The target is a C_GCAxxG_C_C family protein from Bacteroidales. Its site is a mostly helical surface toward the N-terminus, mixing nonpolar and charged side chains.

Target sequence: MQNRVEKAIALFNSGYNCAQAVFTAYADMYGIDPETALKLSCTFGGGMAGTREMCGAVSAMTMIAGLETGTAKANDQDGKQYSFDKAQYLMNEFKKENKSVICQNLLLELEKEPEPADGKKRCSKFVKLSAELIEEHLIRKK

Starting minibinder, 87 residues: DDELDRLLERVANAKSEAELRKANRELFFYISSNGISSSDAEYIRRVLQEAASASGANSEKGRALKNAITLVDAEAEQFKERRRHHQ

Predicted structure:
Amino acid sequence: MQNRVEKAIALFNSGYNCAQAVFTAYADMYGIDPETALKLSCTFGGGMAGTREMCGAVSAMTMIAGLETGTAKANDQDGKQYSFDKAQYLMNEFKKENKSVICQNLLLELEKEPEPADGKKRCSKFVKLSAELIEEHLIRKK
Amino acid sequence: DDELDRLLERVANAKSEAELRKANRELFFYISSNGISSSDAEYIRRVLQEAASASGANSEKGRALKNAITLVDAEAEQFKERRRHHQ
């Protein structure tokens, strides 16, 4: 069951930004309380503090990849490379669907398409996809 | 719990989308911080489903109430997940 994907969407629909929604949906799995998760992820929204650089949903996805696969050992080149490979894989899967991971580019592409529900769900599909990628490629081994 | 009942009343009786979003965030924060039993989750779900039906399933309030139910169900499932690690 993908209740954490639905949790991420519900958090986004409740007014949290896309980074908060994705990160907080999974953060408890790693012992991170909801207040800390919301504060930590907050400034990744709006494509990193509103600058429309890296997509906040993608940033949150890669932070979860770090919690799942990252190394806490200094000078652990193999551990670092393993975690980079996982995060890069997730980012590449996101790009296959959306052509970019950059917030400004994603918004420009949304403006080009006639969308019946424009504005209401424009960014929610990025939240949904990022959570689905976490489910499929990071935590599915349960 | 008096705080849970107060939060539920705020969600069910919210008059605007802004009030409803705020109430949903407060409910989420409370149940994620304190945990939620299966019986409390069933109670909350029934209360919110009744309010959503009364508001019309496709209305803005009805959709927002379904959103709140999604958060409650997710938190209840995560509580069960933590228990499975003891098996």

All structures here, and all verdicts on whether an edit helps or hurts binding, come from computation rather than measurement.

On binder helix 2, Phe28 rests against target Lys7, Leu11 and Thr24, and Phe29 against target Pro34, Glu35 and Leu38. Binder helix 4 crosses target Ala10 and forms salt bridges with target Arg4, Lys7 and Asp28. Every edit is to the binder. Each step is compared with the current lead, initially the starting design, and its edits are kept only if it ranks higher.

Step 1 puts methionine in place of Phe28 and threonine in place of Arg84, and ranks lower. No reliable binding mode emerges. Arg84 had no lasting target contact, so the likelier cost is exchanging a broad, well-packed ring for a flexible chain.

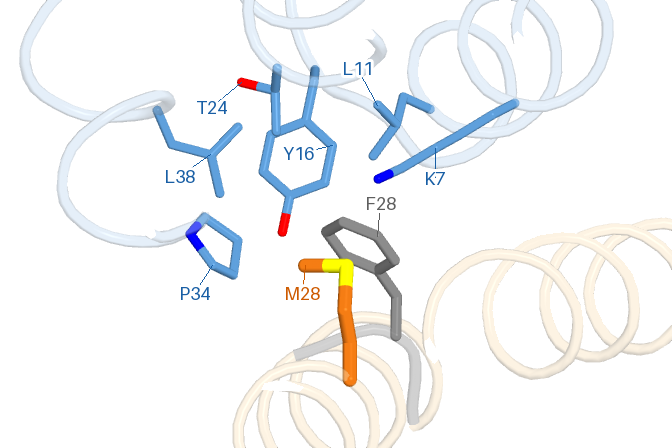
Methionine in place of Phe28 near target Lys7, Leu11 and Thr24, with the old side chain gray, the new one orange and target residues blue. In every panel, a dashed line is a polar contact in that particular model; a bond that most other predictions lack is treated as absent in the text.

With lysine in place of Asp73 and histidine in place of Gln78, step 2 ranks far lower. Asp73 only grazed target Asn3, whereas Gln78 lay against target Arg4 and hydrogen-bonded to target Lys7. A rigid imidazole may not reproduce that fit, though the variant cannot be placed with confidence.

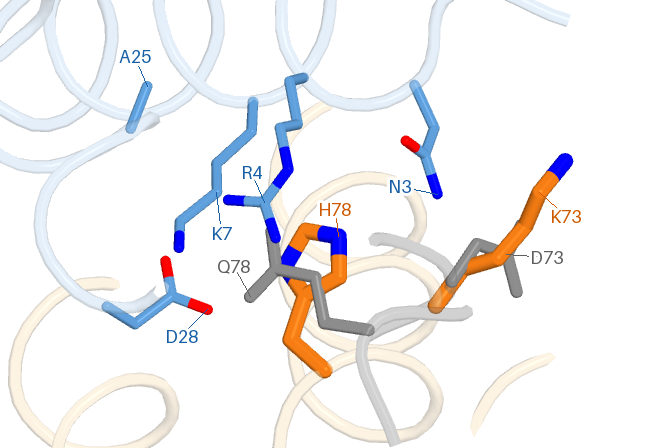
Histidine in place of Gln78 and lysine in place of Asp73, near target Asn3, Arg4 and Lys7.

Step 3, glutamate in place of Arg25 and tyrosine in place of Phe29, ranks far lower. Arg25 donated a hydrogen bond to the backbone of target Ser14, which glutamate cannot do, and tyrosine adds a hydroxyl to a ring that lay against target Leu38. Either could explain why the complex becomes uncertain.

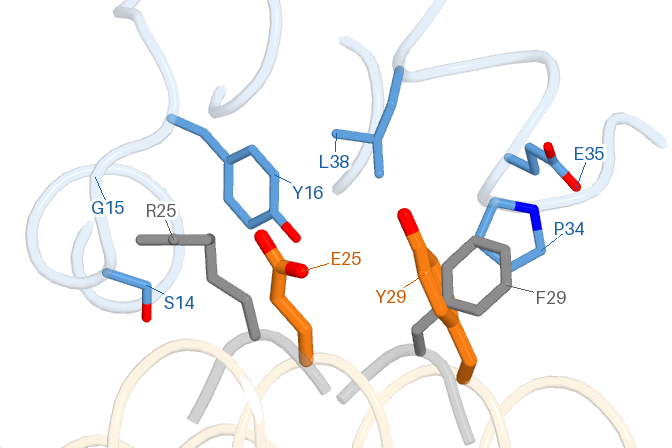
Tyrosine in place of Phe29 and glutamate in place of Arg25, near target Ser14, Tyr16 and Pro34.

Step 4 combines tyrosine in place of Phe29 and of Glu77, arginine in place of Glu81 and lysine in place of Arg82. It ranks lower, without a dependable pose. Glu81 paired with target Arg4 and Arg82 with target Asp28, so charge reversal at 81 is one suspect among several.

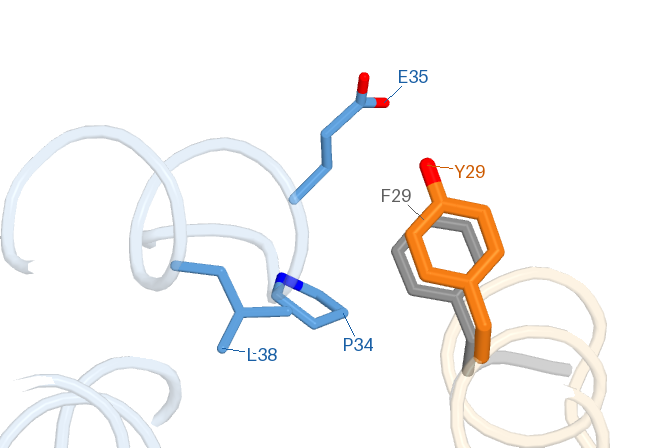
Tyrosine in place of Phe29, beside target Pro34, Glu35 and Leu38.

Valine in place of Arg21, tyrosine in place of Ser33, isoleucine in place of Asn67 and serine in place of Glu75 make step 5 rank far lower. Its placement is unclear, but the new side chains cannot supply the hydrogen bonds from Arg21 to target Asn13 and from Asn67 to target Ala10 and Ser14, or Glu75's salt bridge to target Lys7.

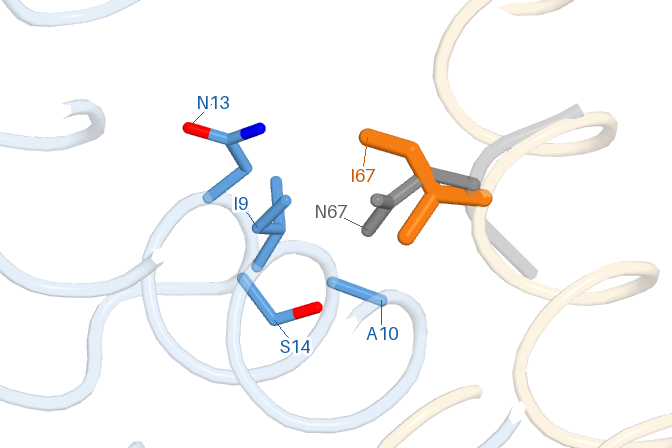
Isoleucine in place of Asn67, near target Ala10, Asn13 and Ser14.

Step 6 has histidine in place of Asn67 and tryptophan in place of Leu71, and ranks far lower. Both original residues sat against target Ala10, a helical turn apart. Two bulky rings may crowd that spot, although there is no trustworthy pose to check.

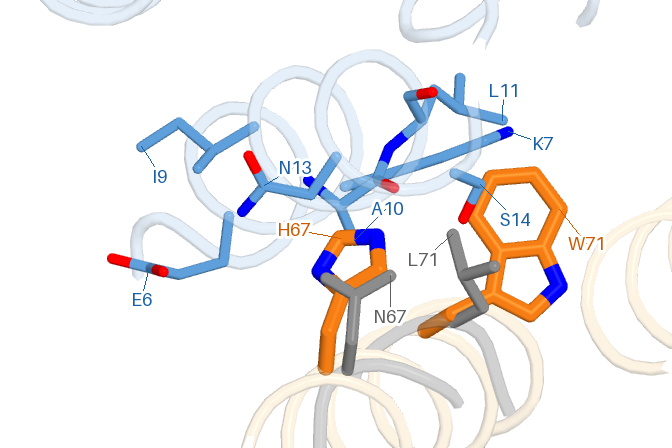
Histidine in place of Asn67 and tryptophan in place of Leu71, laid onto the earlier pose near target Ala10, Leu11 and Ser14.

Step 7, methionine in place of Asp5 and isoleucine in place of Gln78, ranks higher and becomes the current lead. Position 5, on helix 1, has no steady target contact either way. Ile78 still packs against target Arg4, but the hydrogen bond to target Lys7 goes, as does binder Glu81's salt bridge. The contacts do not readily explain the gain, though binder Glu75 now also lies along target Lys7.

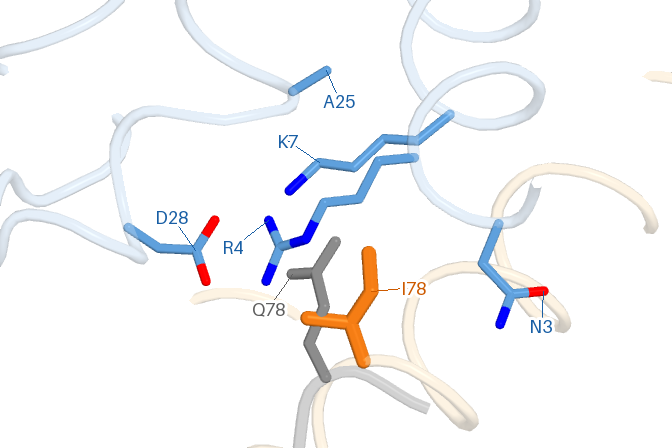
Isoleucine in place of Gln78, near target Arg4 and Lys7.

With glutamine in place of Arg25 and tryptophan in place of Ile78, step 8 ranks far lower. Glutamine may fall short of the target Ser14 backbone, and an indole may be too large beside target Arg4. The modelled complex is too uncertain to tell.

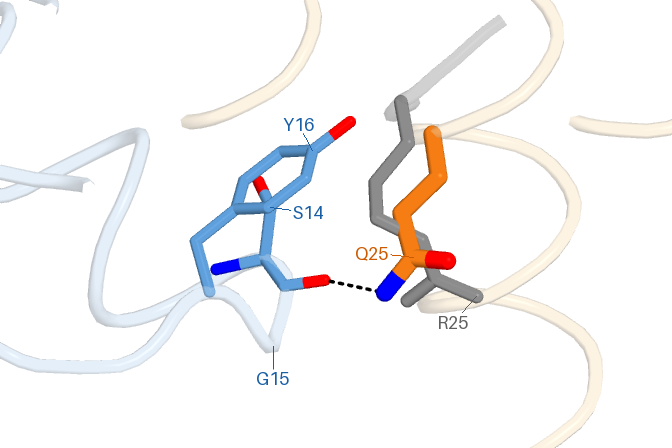
Glutamine in place of Arg25, near target Ser14 and Tyr16.

Step 9 brings histidine in place of Arg21 and proline in place of Glu81. It ranks far lower and finds no convincing pose. In the current lead, Arg21 sits near the like charge of target Lys121 and Glu81 has no steady partner, so lost contacts explain little. Proline, lacking a backbone NH, may disrupt helix 4.

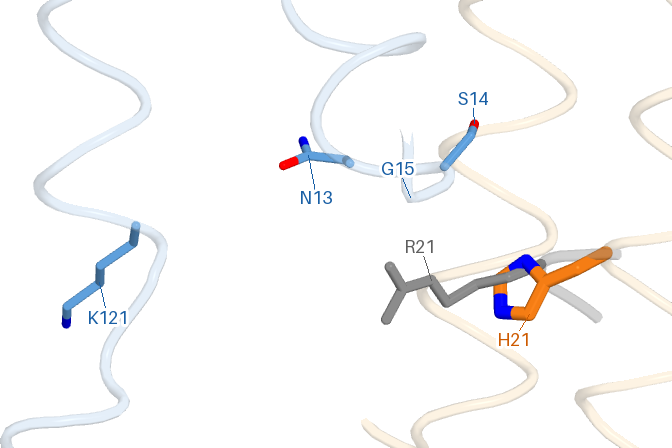
Histidine in place of Arg21, near target Asn13, Ser14 and Lys121.

Step 10 puts alanine in place of Ser32 and methionine in place of Leu71; it ranks higher, and both are kept. Ala32 touches target Pro34 as serine did, and its nonpolar, helix-favoring character may suit that ring better. Met71 keeps target Ala10 but loses target Leu11, while binder Asn67 gains a hydrogen bond to target Asn13. Neither edit can take sole credit.

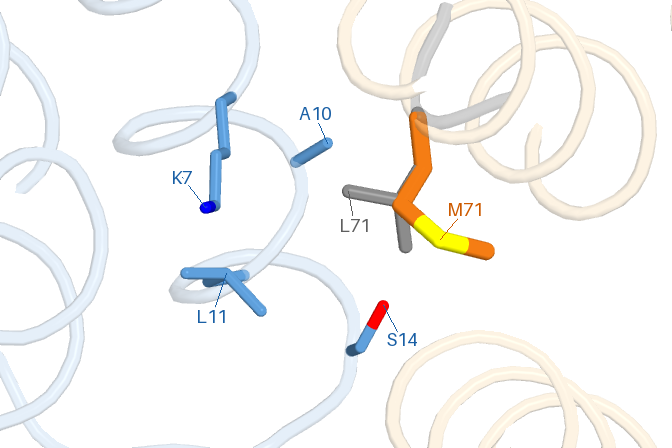
Methionine in place of Leu71, near target Ala10 and Leu11.

Step 11 introduces serine in place of Val11, histidine in place of Arg25, isoleucine in place of Phe29 and arginine in place of Ser33. The set ranks higher and carries forward. Arg33 forms salt bridges with target Asp33 and Glu35, where serine merely brushed target Pro34. His25 hydrogen-bonds to target Tyr16 instead of the target Ser14 backbone. Ile29 retains target Pro34 and Glu35 but not Leu38, and Ser11 stays out of the interface. The new charge pairing is a plausible reason, but is not isolated.

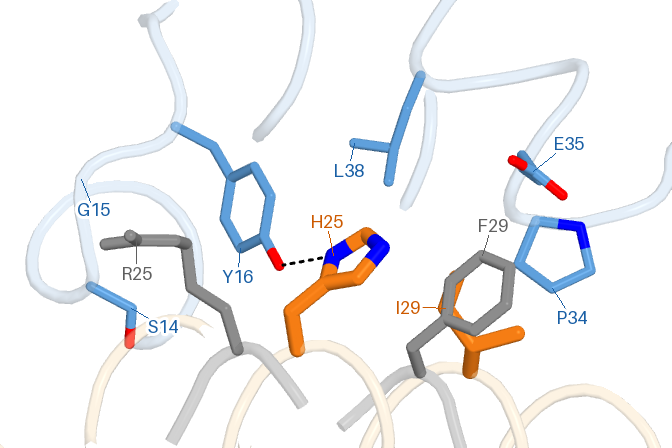
Isoleucine in place of Phe29 and histidine in place of Arg25, near target Tyr16, Pro34 and Glu35.

Arginine in place of Met71 and methionine in place of Ile78 leave step 12 ranking far lower. Arg71 actually touches more, reaching target Ala10, Leu11 and Ser14, while Met78 trades target Asn3 for Lys7. Holding a charge against nonpolar surface may cost more than the added contacts repay.

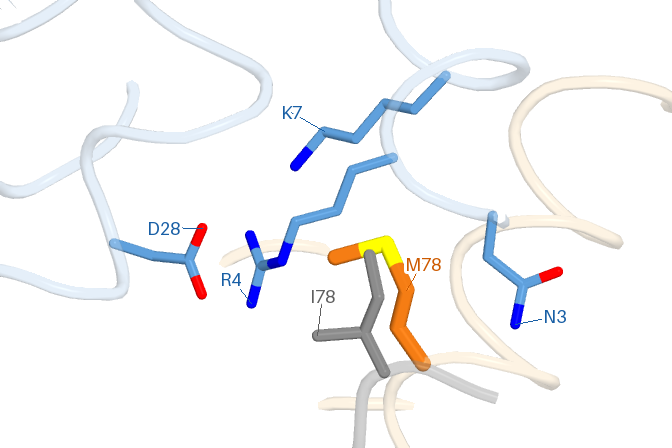
Methionine in place of Ile78, near target Asn3, Arg4 and Lys7.

Step 13, isoleucine in place of Thr70 and leucine in place of Met71, ranks higher and takes over as the current lead. Methionine had come to only skim target Ala10, whereas the restored leucine meets target Lys7, Ala10 and Leu11. Ile70 covers target Ala10 without threonine's hydroxyl, and binder Asn67 regains hydrogen bonds to the target's Ala10 backbone and Ser14. Snugger nonpolar packing may help seat that polar neighbor.

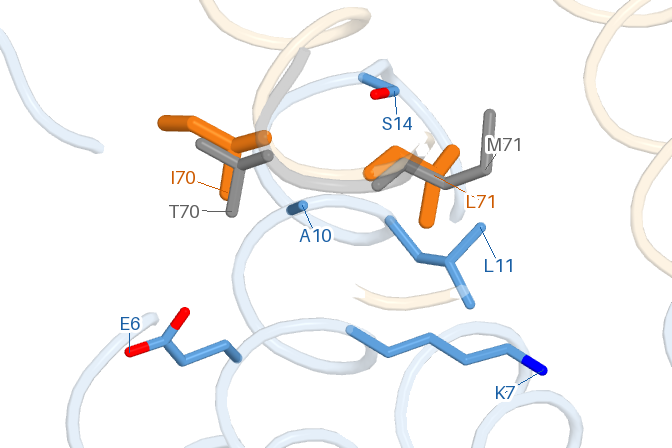
Leucine in place of Met71 and isoleucine in place of Thr70, near target Lys7, Ala10 and Leu11.

Step 14 uses methionine in place of Phe28 and of Ile78, leucine in place of Ile29 and aspartate in place of Ala32. It ranks far lower, with no credible pose. All four original residues packed against the target; losing the aromatic ring and putting a carboxylate beside target Pro34 are both plausible penalties.

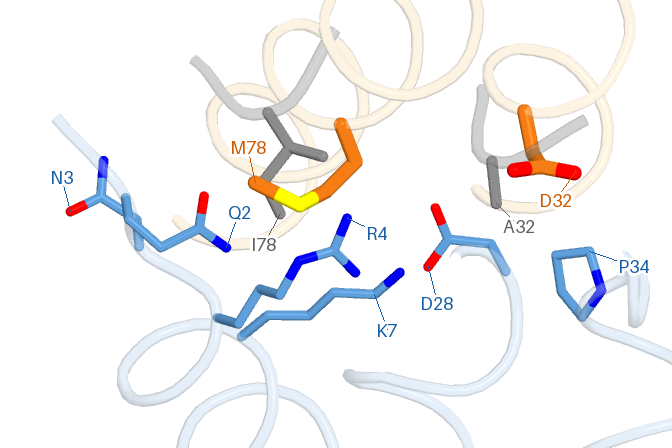
Methionine in place of Ile78 and aspartate in place of Ala32, near target Arg4, Lys7 and Pro34.

With glutamate in place of Ile29, glutamine in place of Leu71, aspartate in place of Glu75 and phenylalanine in place of Arg82, step 15 ranks far lower. Its geometry is unresolved, but Glu29 could repel target Glu35, and Gln71 makes a nonpolar contact polar. Asp75 has less reach toward target Lys7, and Phe82 cannot form a salt bridge with target Asp28.

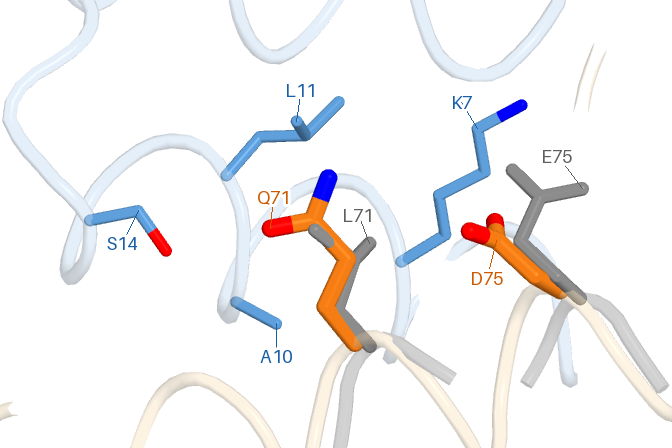
Glutamine in place of Leu71 and aspartate in place of Glu75, laid onto the earlier pose near target Lys7, Ala10 and Leu11.

Step 16, valine in place of Ile29 and methionine in place of Leu71, ranks lower. The shorter Val29 hardly reaches target Pro34, Met71 only grazes target Ala10 and Leu11, and binder Asn67 loses its hydrogen bonds to target Ala10 and Ser14. Together with step 13, this suggests methionine was not the helpful part of step 10.

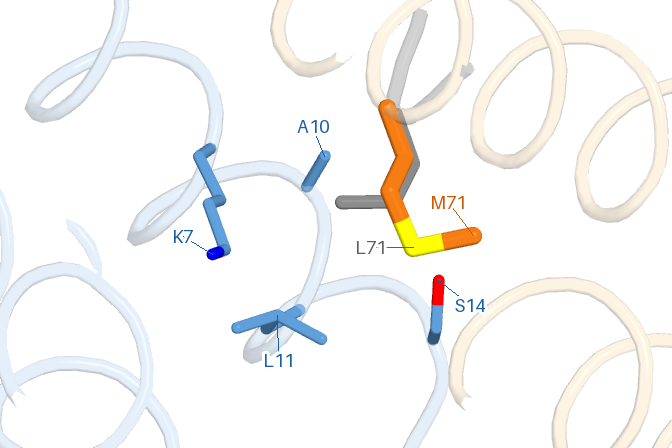
Methionine in place of Leu71, near target Ala10, Leu11 and Ser14.

Step 17 puts glutamate in place of Arg21 and alanine in place of Ile78, and ranks lower. Neither residue at 21 holds a target contact. Alanine gives up isoleucine's packing against target Asn3, Arg4 and Lys7, which seems the likelier cost, and binder Asn67 again loses those hydrogen bonds.

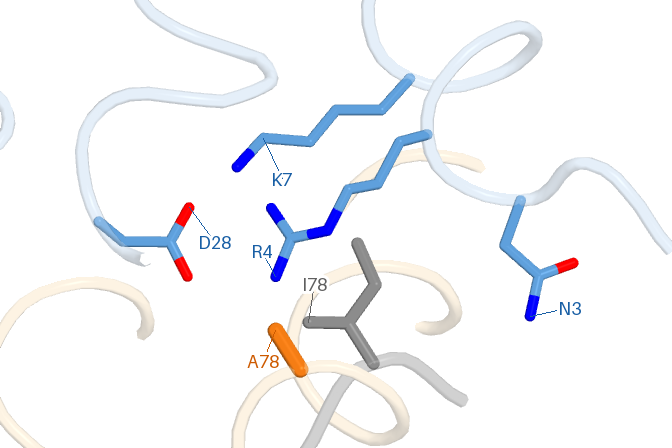
Alanine in place of Ile78, near target Asn3, Arg4 and Lys7.

Aspartate in place of Ala74 and leucine in place of Glu75 make step 18 rank far lower. Asp74 takes over the salt bridge to target Lys7 but sits near the like charge of target Asp28, while Leu75 contacts little. Binder Phe28 loses target Lys7 and Thr24, and Ile29 loses target Pro34, so moving the acid appears to unseat helix 2.

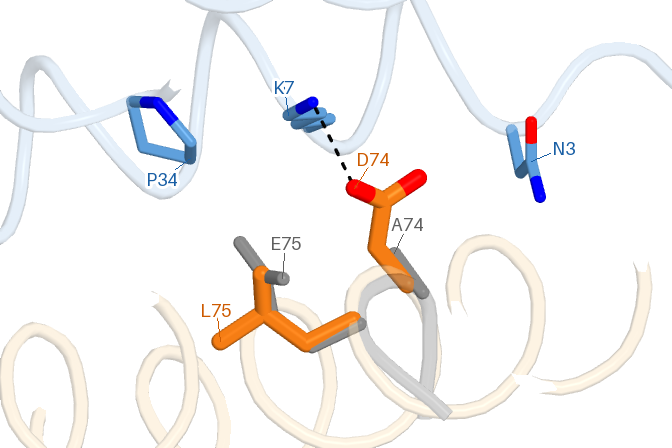
Aspartate in place of Ala74 and leucine in place of Glu75, near target Lys7 and Pro34, with the old binder laid onto the new pose.

The best design overall comes from step 13 and ranks far higher than the start, with a confidently predicted interface. It carries Met5, Ser11, His25, Ile29, Ala32, Arg33, Ile70 and Ile78.

Final sequence: DDELMRLLERSANAKSEAELRKANHELFIYIARNGISSSDAEYIRRVLQEAASASGANSEKGRALKNAIILVDAEAEIFKERRRHHQ

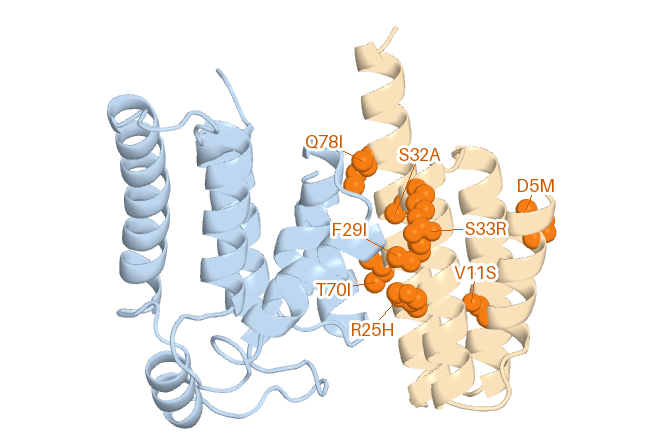
The final complex, with the target pale blue, the binder pale orange and side chains that differ from the start as orange spheres.

The predictions favor a closely fitted nonpolar center: binder Phe28, Ile70 and Leu71 over the target's Lys7, Ala10 and Leu11, a small Ala74 beside them, Ile78 along target Arg4, and Ile29 and Ala32 against target Pro34. Around it they favor hydrogen bonds from binder Asn67 to target Ala10 and Ser14 and from His25 to target Tyr16, plus matched charges: binder Glu75 with target Lys7, Arg82 with target Asp28, and Arg33 with target Asp33 and Glu35.

Because edits always came in groups, preferences at single positions remain inferences. With that caveat, the predictions disfavor new charges or oversized rings in the center, shortened side chains at binder positions 29 and 78, loss of the Phe28 ring, and proline in helix 4.